The target is an anti-sigma factor antagonist.

Target sequence: MSPLNITTRDAGTGPVLEISGELDYANVSALQKRLDGLTLRQGQRLVLDMRGLEFCDSSGITALLAARGRAEAVQAEIALAAVPANTLRVLRIVGLDQIFTIHPDSETATRP

Starting binder: SEERKKRLKEEFRNFVKDERKFMKEQGKKLKKRGKLEEYEELREIFANDFRIKRRKVLRKLRQ

Modelled complex:
């Protein structure tokens, strides 16, 4: 499993955070710090692209909720893209699939 | 070094505490709603997460 890596790109709709490797207890603060430094404006859409995510524990799930809270605080949207099957299964079991917009890939998630 | 090993063990213990807390909270909700199959599935997913992390920590402790 690879260490956590987060890169940011701009799409026309807003920022896309590309999250790869392990997202867990030991490193979720790195995601939160990246979100704190992010310019996110009202009406934009924050996309979390999870195509490269290899591991996600309960702390990782909680960090997704925190990202949602941050988008809401500035009246921006949030979407998850390319959620790995194991992570999606946990989201569905705990009912969080009902509060996240989930797309198959970041191309779909960044359509106006 | 001994400090590196102590840190690795502490990280693992904290991982276990957080997973147990999440499982306790979500498990209570699932059981209350009669969703026992989903509860067992969640337990199995987290048991696998535990095995993955335990192997990784043990490997790092041997280095």
């Amino acid at each position: 499993m690879s260490p956590l890596n987060i890169t940011t790109r701009d799409a026309g709709t807003g920022p896309v955070l590309e999250i790869s490797g392990e997202l867990d207890y030991a490193n979720v603060s790195a995601l939160q710090k990246r979100l704190d430094g992010l310019t996110l404006r009202q009406g934009q859409r924050l996309v979390l692209d999870m195509r490269g995510l290899e591991f996600c524990d309960s702390s990782g799930i909680t960090a997704l909720l925190a990202a949602r809270g941050r988008a809401e605080a500035v009246q921006a949207e949030i979407a998850l893209a390319a959620v790995p099957a194991n992570t999606l299964r946990v989201l569905r079991i705990v009912g969080l699939d009902q509060i996240f917009t989930i797309h198959p890939d970041s191309e779909t998630a960044t359509r106006p | 070094s001994e400090e590196r090993k102590k840190r690795l063990k502490e990280e693992f213990r904290n991982f276990v505490k957080d997973e147990r807390k999440f499982m306790k909270e979500q498990g209570k909700k699932l059981k209350k709603r009669g969703k026992l199959e989903e509860y067992e599935e969640l337990r199995e997913i987290f048991a696998n997460d535990f095995r993955i992390k335990r192997r990784k920590v043990l490997r790092k402790l041997r280095q």

All structures and binding outcomes here are computed predictions, not measurements.

The first design makes the substitution F15K in the binder's first helix, where Phe15 rests against the target's Asp57. From what the model says, F15K likely diminishes binding severely. No reliable complex emerges, and the starting binder remains the current lead. Although lysine could in principle pair with aspartate, the site seems to depend on the bulk or flat face of the ring.

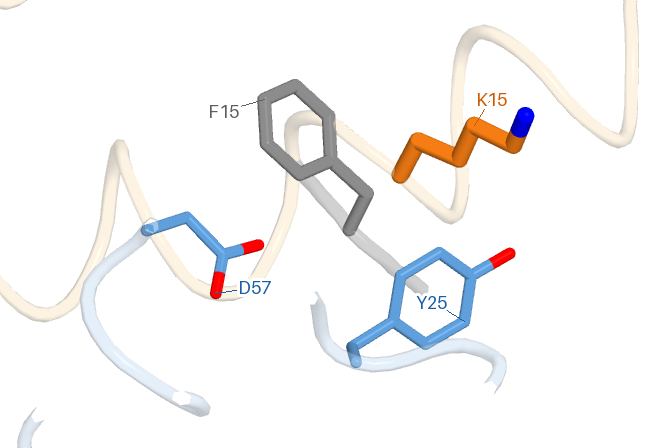
F15K, with the old side chain in gray, the new one in orange, and target residues Tyr25 and Asp57 in blue. Throughout, dashed lines are the polar contacts of just the one model drawn; the discussion ignores those that don't recur across predictions.

In the binder's second helix, K53A removes a lysine that forms salt bridges with target Glu22 and Asp24 and lies against Phe55. Looking at K53A, the predicted binding verdict is unfavorable. The alanine touches target Tyr25, and packing shifts elsewhere, but these changes apparently cannot replace a positive charge beside two acidic residues. Lysine stays.

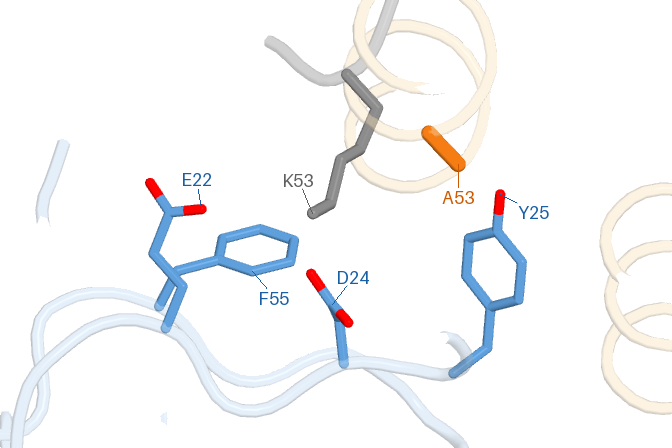
K53A beside target Glu22, Asp24, Tyr25 and Phe55.

E11N changes a first-helix glutamate that only grazes target Tyr25 and Ala26. The E11N variant is expected to gain affinity for the target, and it becomes the current lead. Asparagine grazes the same residues, so its contacts do not explain the gain. Removing a negative charge near an acidic stretch of the target may help.

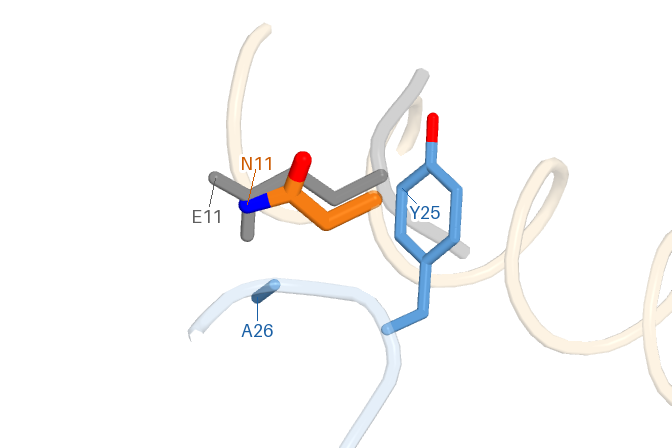
E11N with target Tyr25 and Ala26.

N11D+E19Q makes that asparagine acidic and neutralizes binder Glu19, a first-helix residue that hydrogen-bonds to the side chain and backbone of target Ser58 while sitting near the like charge of Asp57. The short version for N11D+E19Q: likely no change in predicted binding. Binder Asp11 settles against target Ala26, Gln19 only brushes target Ser58, and binder Asn14 loses its hydrogen bond to target Tyr25. Reduced repulsion may offset the lost hydrogen bonds, but the two effects cannot be separated. The pair is not adopted.

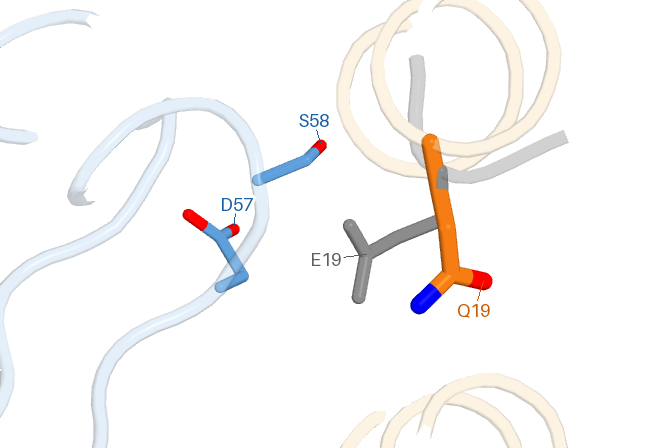
E19Q with target Asp57 and Ser58.

K56S shortens a second-helix lysine that forms a salt bridge with target Glu22. For the binder carrying K56S, the modelled association is on par with the current lead, which stays in place. Serine makes only faint contact with target Met1 and Glu22, but binder Lys60 now pairs with that glutamate, plausibly covering the loss.

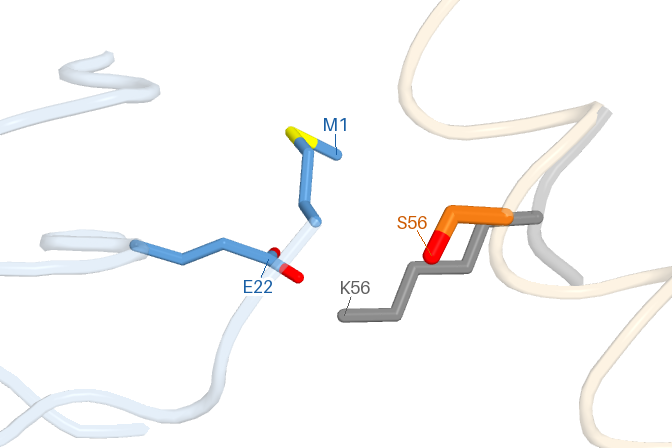
K56S near target Met1 and Glu22.

L42F puts an aromatic ring in the second helix, where Leu42 nestles against target Val90 and Ile93. With L42F applied, predicted binding is sharply reduced, and leucine is kept. The model cannot place the binder with confidence. Both side chains are hydrophobic, which suggests that the larger, more rigid ring does not fit against this target helix.

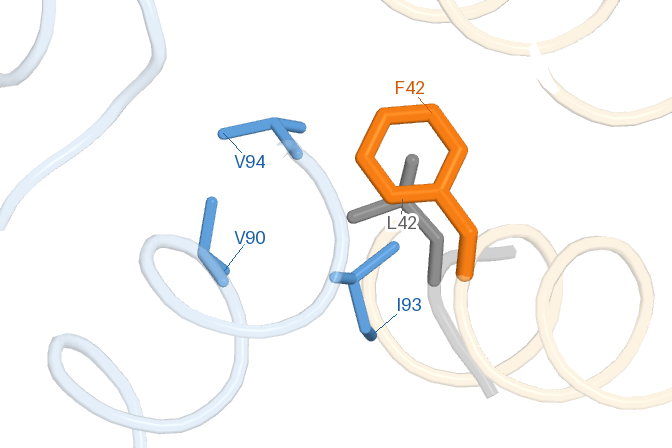
L42F facing target Val90, Ile93 and Val94.

N14V replaces a first-helix asparagine that both leans on target Tyr25 and hydrogen-bonds to it. The model indicates that N14V likely diminishes binding, so it is dropped. Valine still touches the tyrosine, but its side chain cannot hydrogen-bond, and binder Asp18 loses its contact with the same ring. A small polar residue seems better suited here.

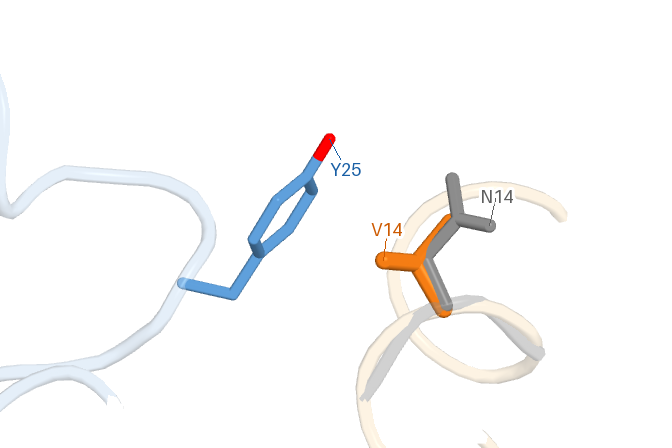
N14V beside target Tyr25.

L42Y exchanges binder Leu42, the partner of target Val90 and Ile93, for tyrosine. The computed binding verdict on L42Y is strongly unfavorable, and the current lead is unchanged. There is no dependable bound structure to inspect. Tyrosine fares like phenylalanine, pointing to the shared ring, more than the hydroxyl, as the probable difficulty.

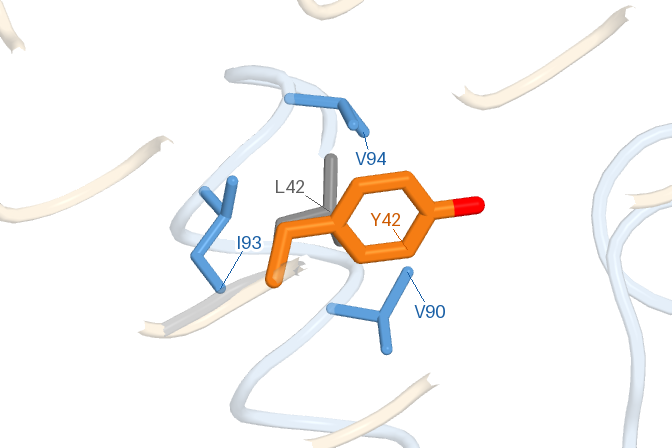
L42Y facing target Val90, Ile93 and Val94.

N14W+F15Y enlarges two first-helix neighbors: Asn14, hydrogen-bonded to target Tyr25, and Phe15, which in the current lead touches target Phe55 and Asp57. This variant is predicted to lose a great deal of affinity and is set aside. Tryptophan meets Tyr25 without the hydrogen bond, while the new tyrosine retains only Asp57. Binder Ile52 and Lys53 also lose packing against target Phe55 and Asp24, respectively. The added bulk may disturb how both helices sit, though neither substitution can be blamed alone.

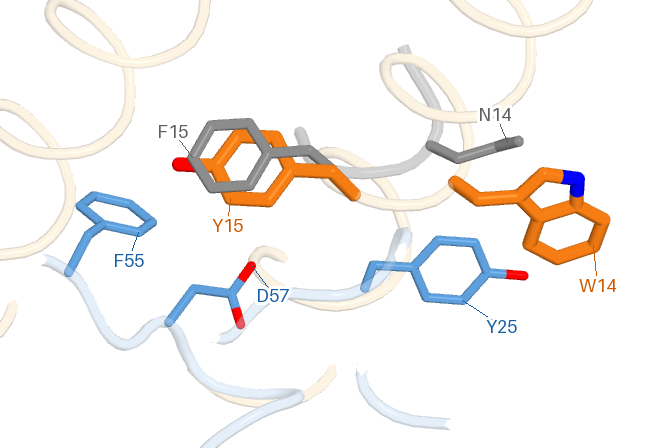
N14W+F15Y with target Tyr25, Phe55 and Asp57.

E19D+Q26N shortens two first-helix side chains by one carbon each. Glu19 lies against target Asp57 and hydrogen-bonds to Ser58, and binder Gln26 touches target Val94. In short, the prediction for E19D+Q26N is no real change in binding. Aspartate keeps the Ser58 hydrogen bonds and stays near the charge of Asp57, while asparagine still reaches Val94. Preserving the chemistry probably makes the shortening tolerable. The current lead stands.

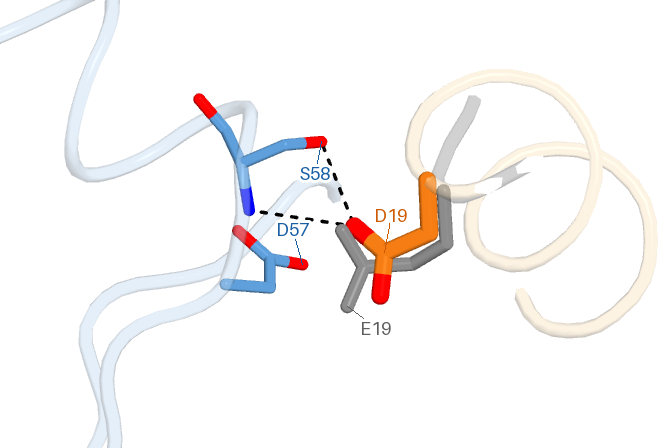
E19D with target Asp57 and Ser58.

E41K reverses the charge of second-helix Glu41, which forms a salt bridge with target Arg89 and also contacts Ile93. For the binder carrying E41K, predicted association is heavily disfavored relative to the current lead, so glutamate stays. The model finds no convincing docked arrangement. The likely cause is that an attraction to the arginine has become a repulsion.

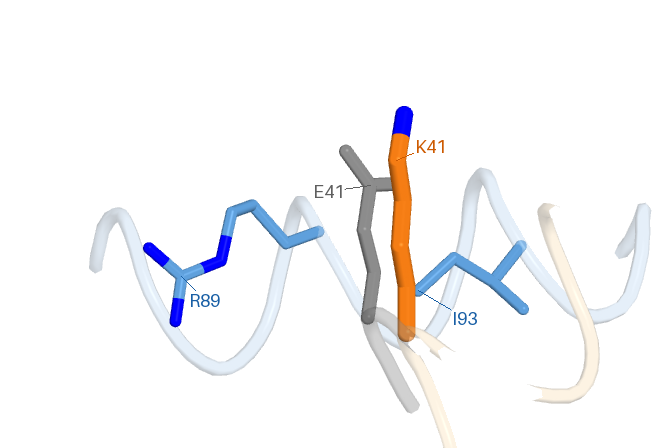
E41K beside target Arg89 and Ile93.

E19V puts a branched hydrophobic residue in place of binder Glu19, next to target Asp57 and hydrogen-bonded to Ser58. With E19V applied, binding is expected to fall steeply, and the substitution is discarded. The complex is too uncertain to read contacts from. Since designs containing glutamine or aspartate here hold up, this position appears to need polarity more than charge.

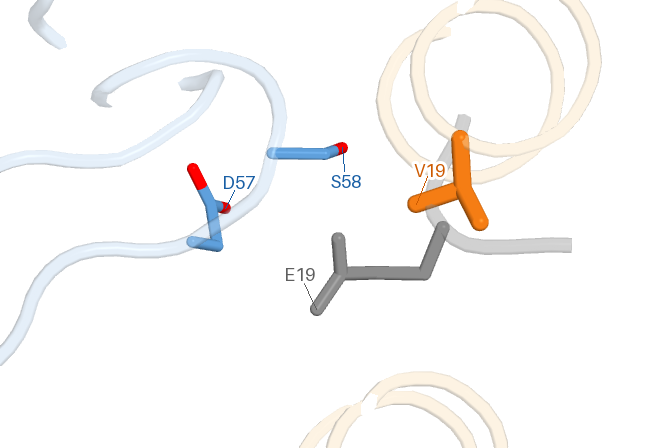
E19V with target Asp57 and Ser58.

D49M replaces a second-helix aspartate lying against target Phe55. According to the model, D49M likely has no effect on binding, and it is not carried forward. Methionine reaches both Phe55 and Asp57 of the target, and binder Phe46 gains contact with target Val90. However, binder Ile52 slips off Phe55, so the gains and losses may cancel.

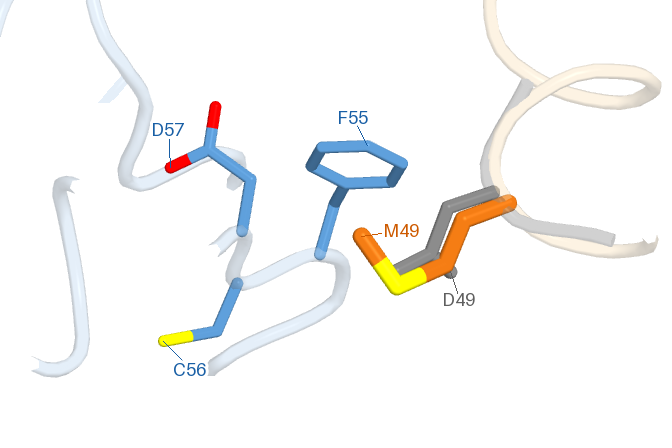
D49M near target Phe55, Cys56 and Asp57.

Q26I places isoleucine in the first helix where Gln26 meets target Val94. Looking at Q26I, the modelled binding verdict is unfavorable, and the current lead is retained. Isoleucine still touches Val94, but binder Leu30 loses target Ile93. A hydrophobic residue is a natural partner for valine, yet its branching close to the backbone may upset nearby packing in a way that glutamine and asparagine do not.

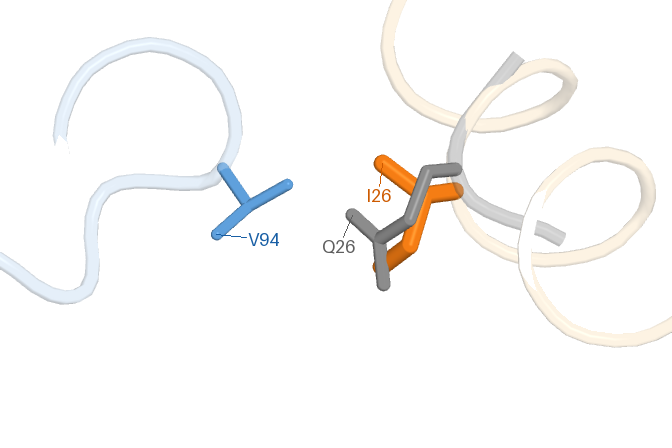
Q26I beside target Val94.

D18H swaps a first-helix aspartate resting on target Tyr25 for histidine. The D18H variant is predicted to gain affinity and becomes the current lead, now E11N+D18H. Histidine keeps the Tyr25 contact, and its backbone makes a hydrogen bond to target Ser58. That bond may account for the gain, along with the removal of a negative charge from a helix that passes target Asp57.

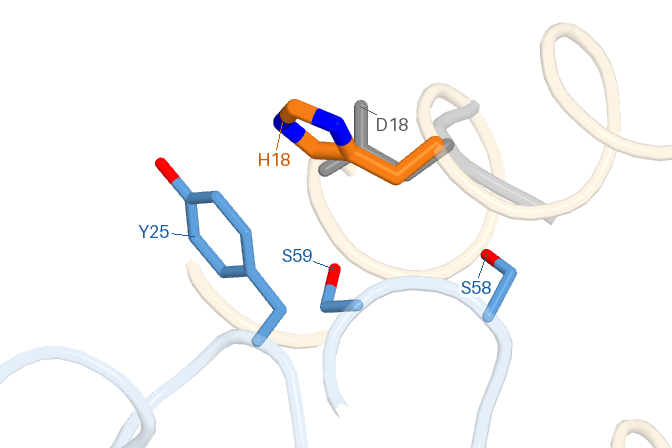
D18H with target Tyr25, Ser58 and Ser59.

F22L+E41Y alters both helices. Binder Phe22 spans target Ser58, Ile61 and Val94, while binder Glu41 pairs with target Arg89 and touches Ile93. The short version for F22L+E41Y: much worse predicted binding, and neither substitution is kept. No trustworthy complex is obtained. A smaller hydrophobic side chain and a missing salt bridge are both plausible causes, and this design cannot distinguish them.

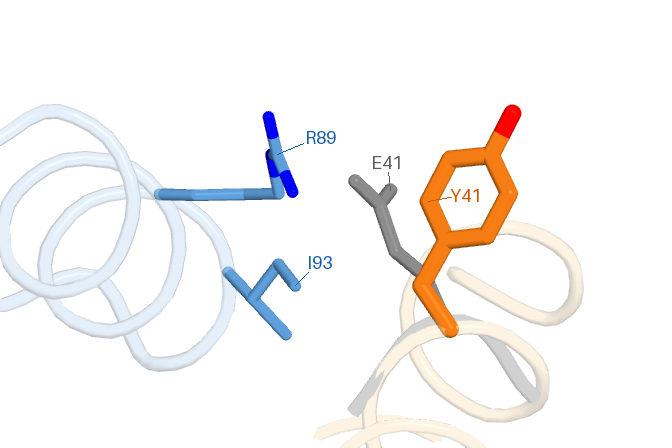
E41Y, laid onto the earlier design's pose, with target Arg89 and Ile93.

E41K+K56I changes two charged residues of the second helix: Glu41, paired with target Arg89, and Lys56, paired with target Glu22. For this binder, computed association is strongly disfavored relative to the current lead, which stays. The new lysine scarcely reaches target Ile93, the isoleucine lies against target Met1, and both residues' salt bridges are gone. Binder Leu30 and Ile52 lose their packing too. E41K alone is very damaging in the earlier background, so it could explain much of this result.

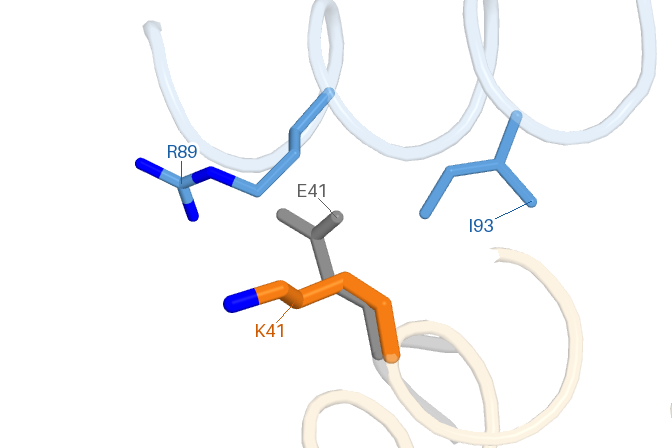
E41K with target Arg89 and Ile93.

D49I sets a branched hydrophobic residue where binder Asp49 contacts target Phe55. With D49I applied, binding is expected to be maintained, and the current lead does not change. Isoleucine touches target Phe55 and Asp57, and binder Leu42 and Phe46 pick up target Val94 and Val90, respectively. As with methionine, extra hydrophobic contact brings no clear benefit, suggesting a permissive position.

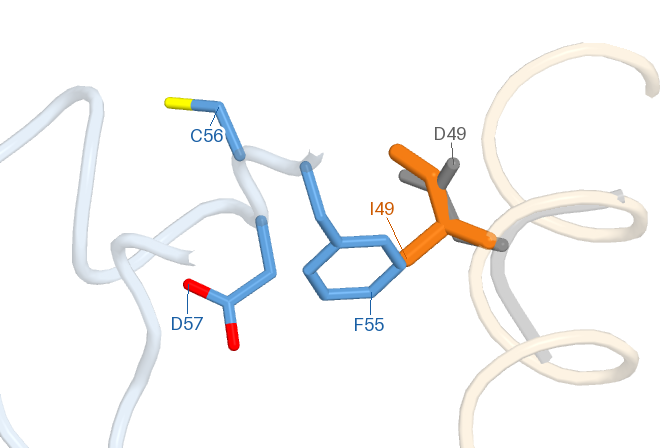
D49I near target Phe55, Cys56 and Asp57.

E19Q+Q26N neutralizes binder Glu19, which contacts target Asp57 and hydrogen-bonds to Ser58, and shortens binder Gln26 beside target Val94. From what the model says, E19Q+Q26N likely enhances binding, and both substitutions are adopted. Gln19 hydrogen-bonds through its backbone to Ser58, and Asn26 keeps the Val94 contact. Binder His18 leaves target Tyr25 and gains a hydrogen bond to Thr62, while binder Phe46 meets target Val90. Each substitution has appeared in a neutral pair without His18, so the benefit may depend on that histidine or on their combination. Neither can take the credit alone.

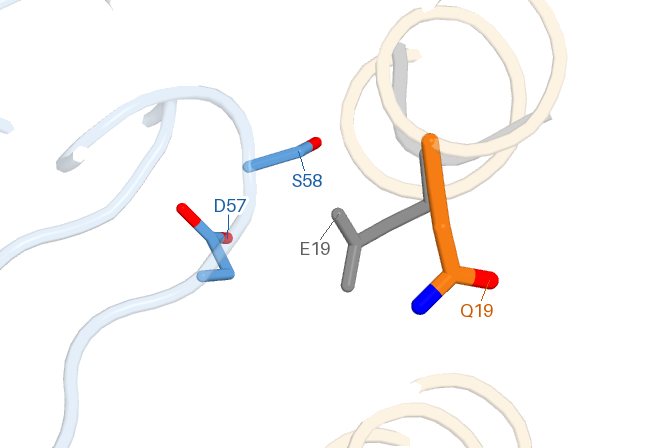
E19Q beside target Asp57 and Ser58.

The best design overall is E11N+D18H+E19Q+Q26N. It is predicted to bind far better than the starting binder, and its interface is modelled with confidence.

Final binder: SEERKKRLKENFRNFVKHQRKFMKENGKKLKKRGKLEEYEELREIFANDFRIKRRKVLRKLRQ

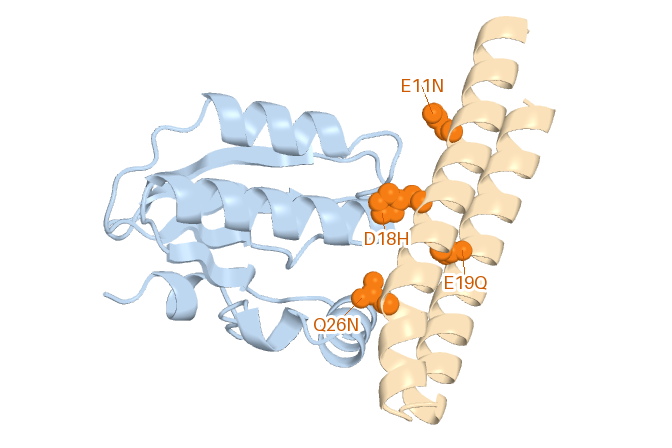
The whole final complex, with the target in pale blue, the binder in pale orange, and the side chains of E11N+D18H+E19Q+Q26N as orange spheres.

The predictions favor a binder whose first helix is polar but less acidic where it passes target Tyr25, Ala26 and the stretch from Asp57 to Thr62. That means asparagine at binder positions 11 and 14, histidine at 18 to hydrogen-bond with target Ser58 and Thr62, and glutamine at 19, accompanied by asparagine at 26. Among these polar residues, binder Phe15 is best kept.

Against target Val90, Ile93 and Val94, the models favor closely fitted hydrophobic side chains, especially binder Leu42. Binder Phe22, Leu30, Ile45 and Phe46 complete that patch, although none is tested alone. The second helix should also supply complementary charges: Glu41 for target Arg89, and Lys53 for target Glu22 and Asp24. Binder position 49 accepts methionine or isoleucine, and position 56 accepts serine, perhaps because binder Lys60 can stand in.

The predictions argue most strongly against aromatic rings at binder position 42, lysine at 15 or 41, valine at 19, and the pairs N14W+F15Y and F22L+E41Y. Alanine at 53, valine at 14 and isoleucine at 26 carry smaller but clear predicted costs. No design that trades a polar interface residue for a hydrophobic one improves the computed binding.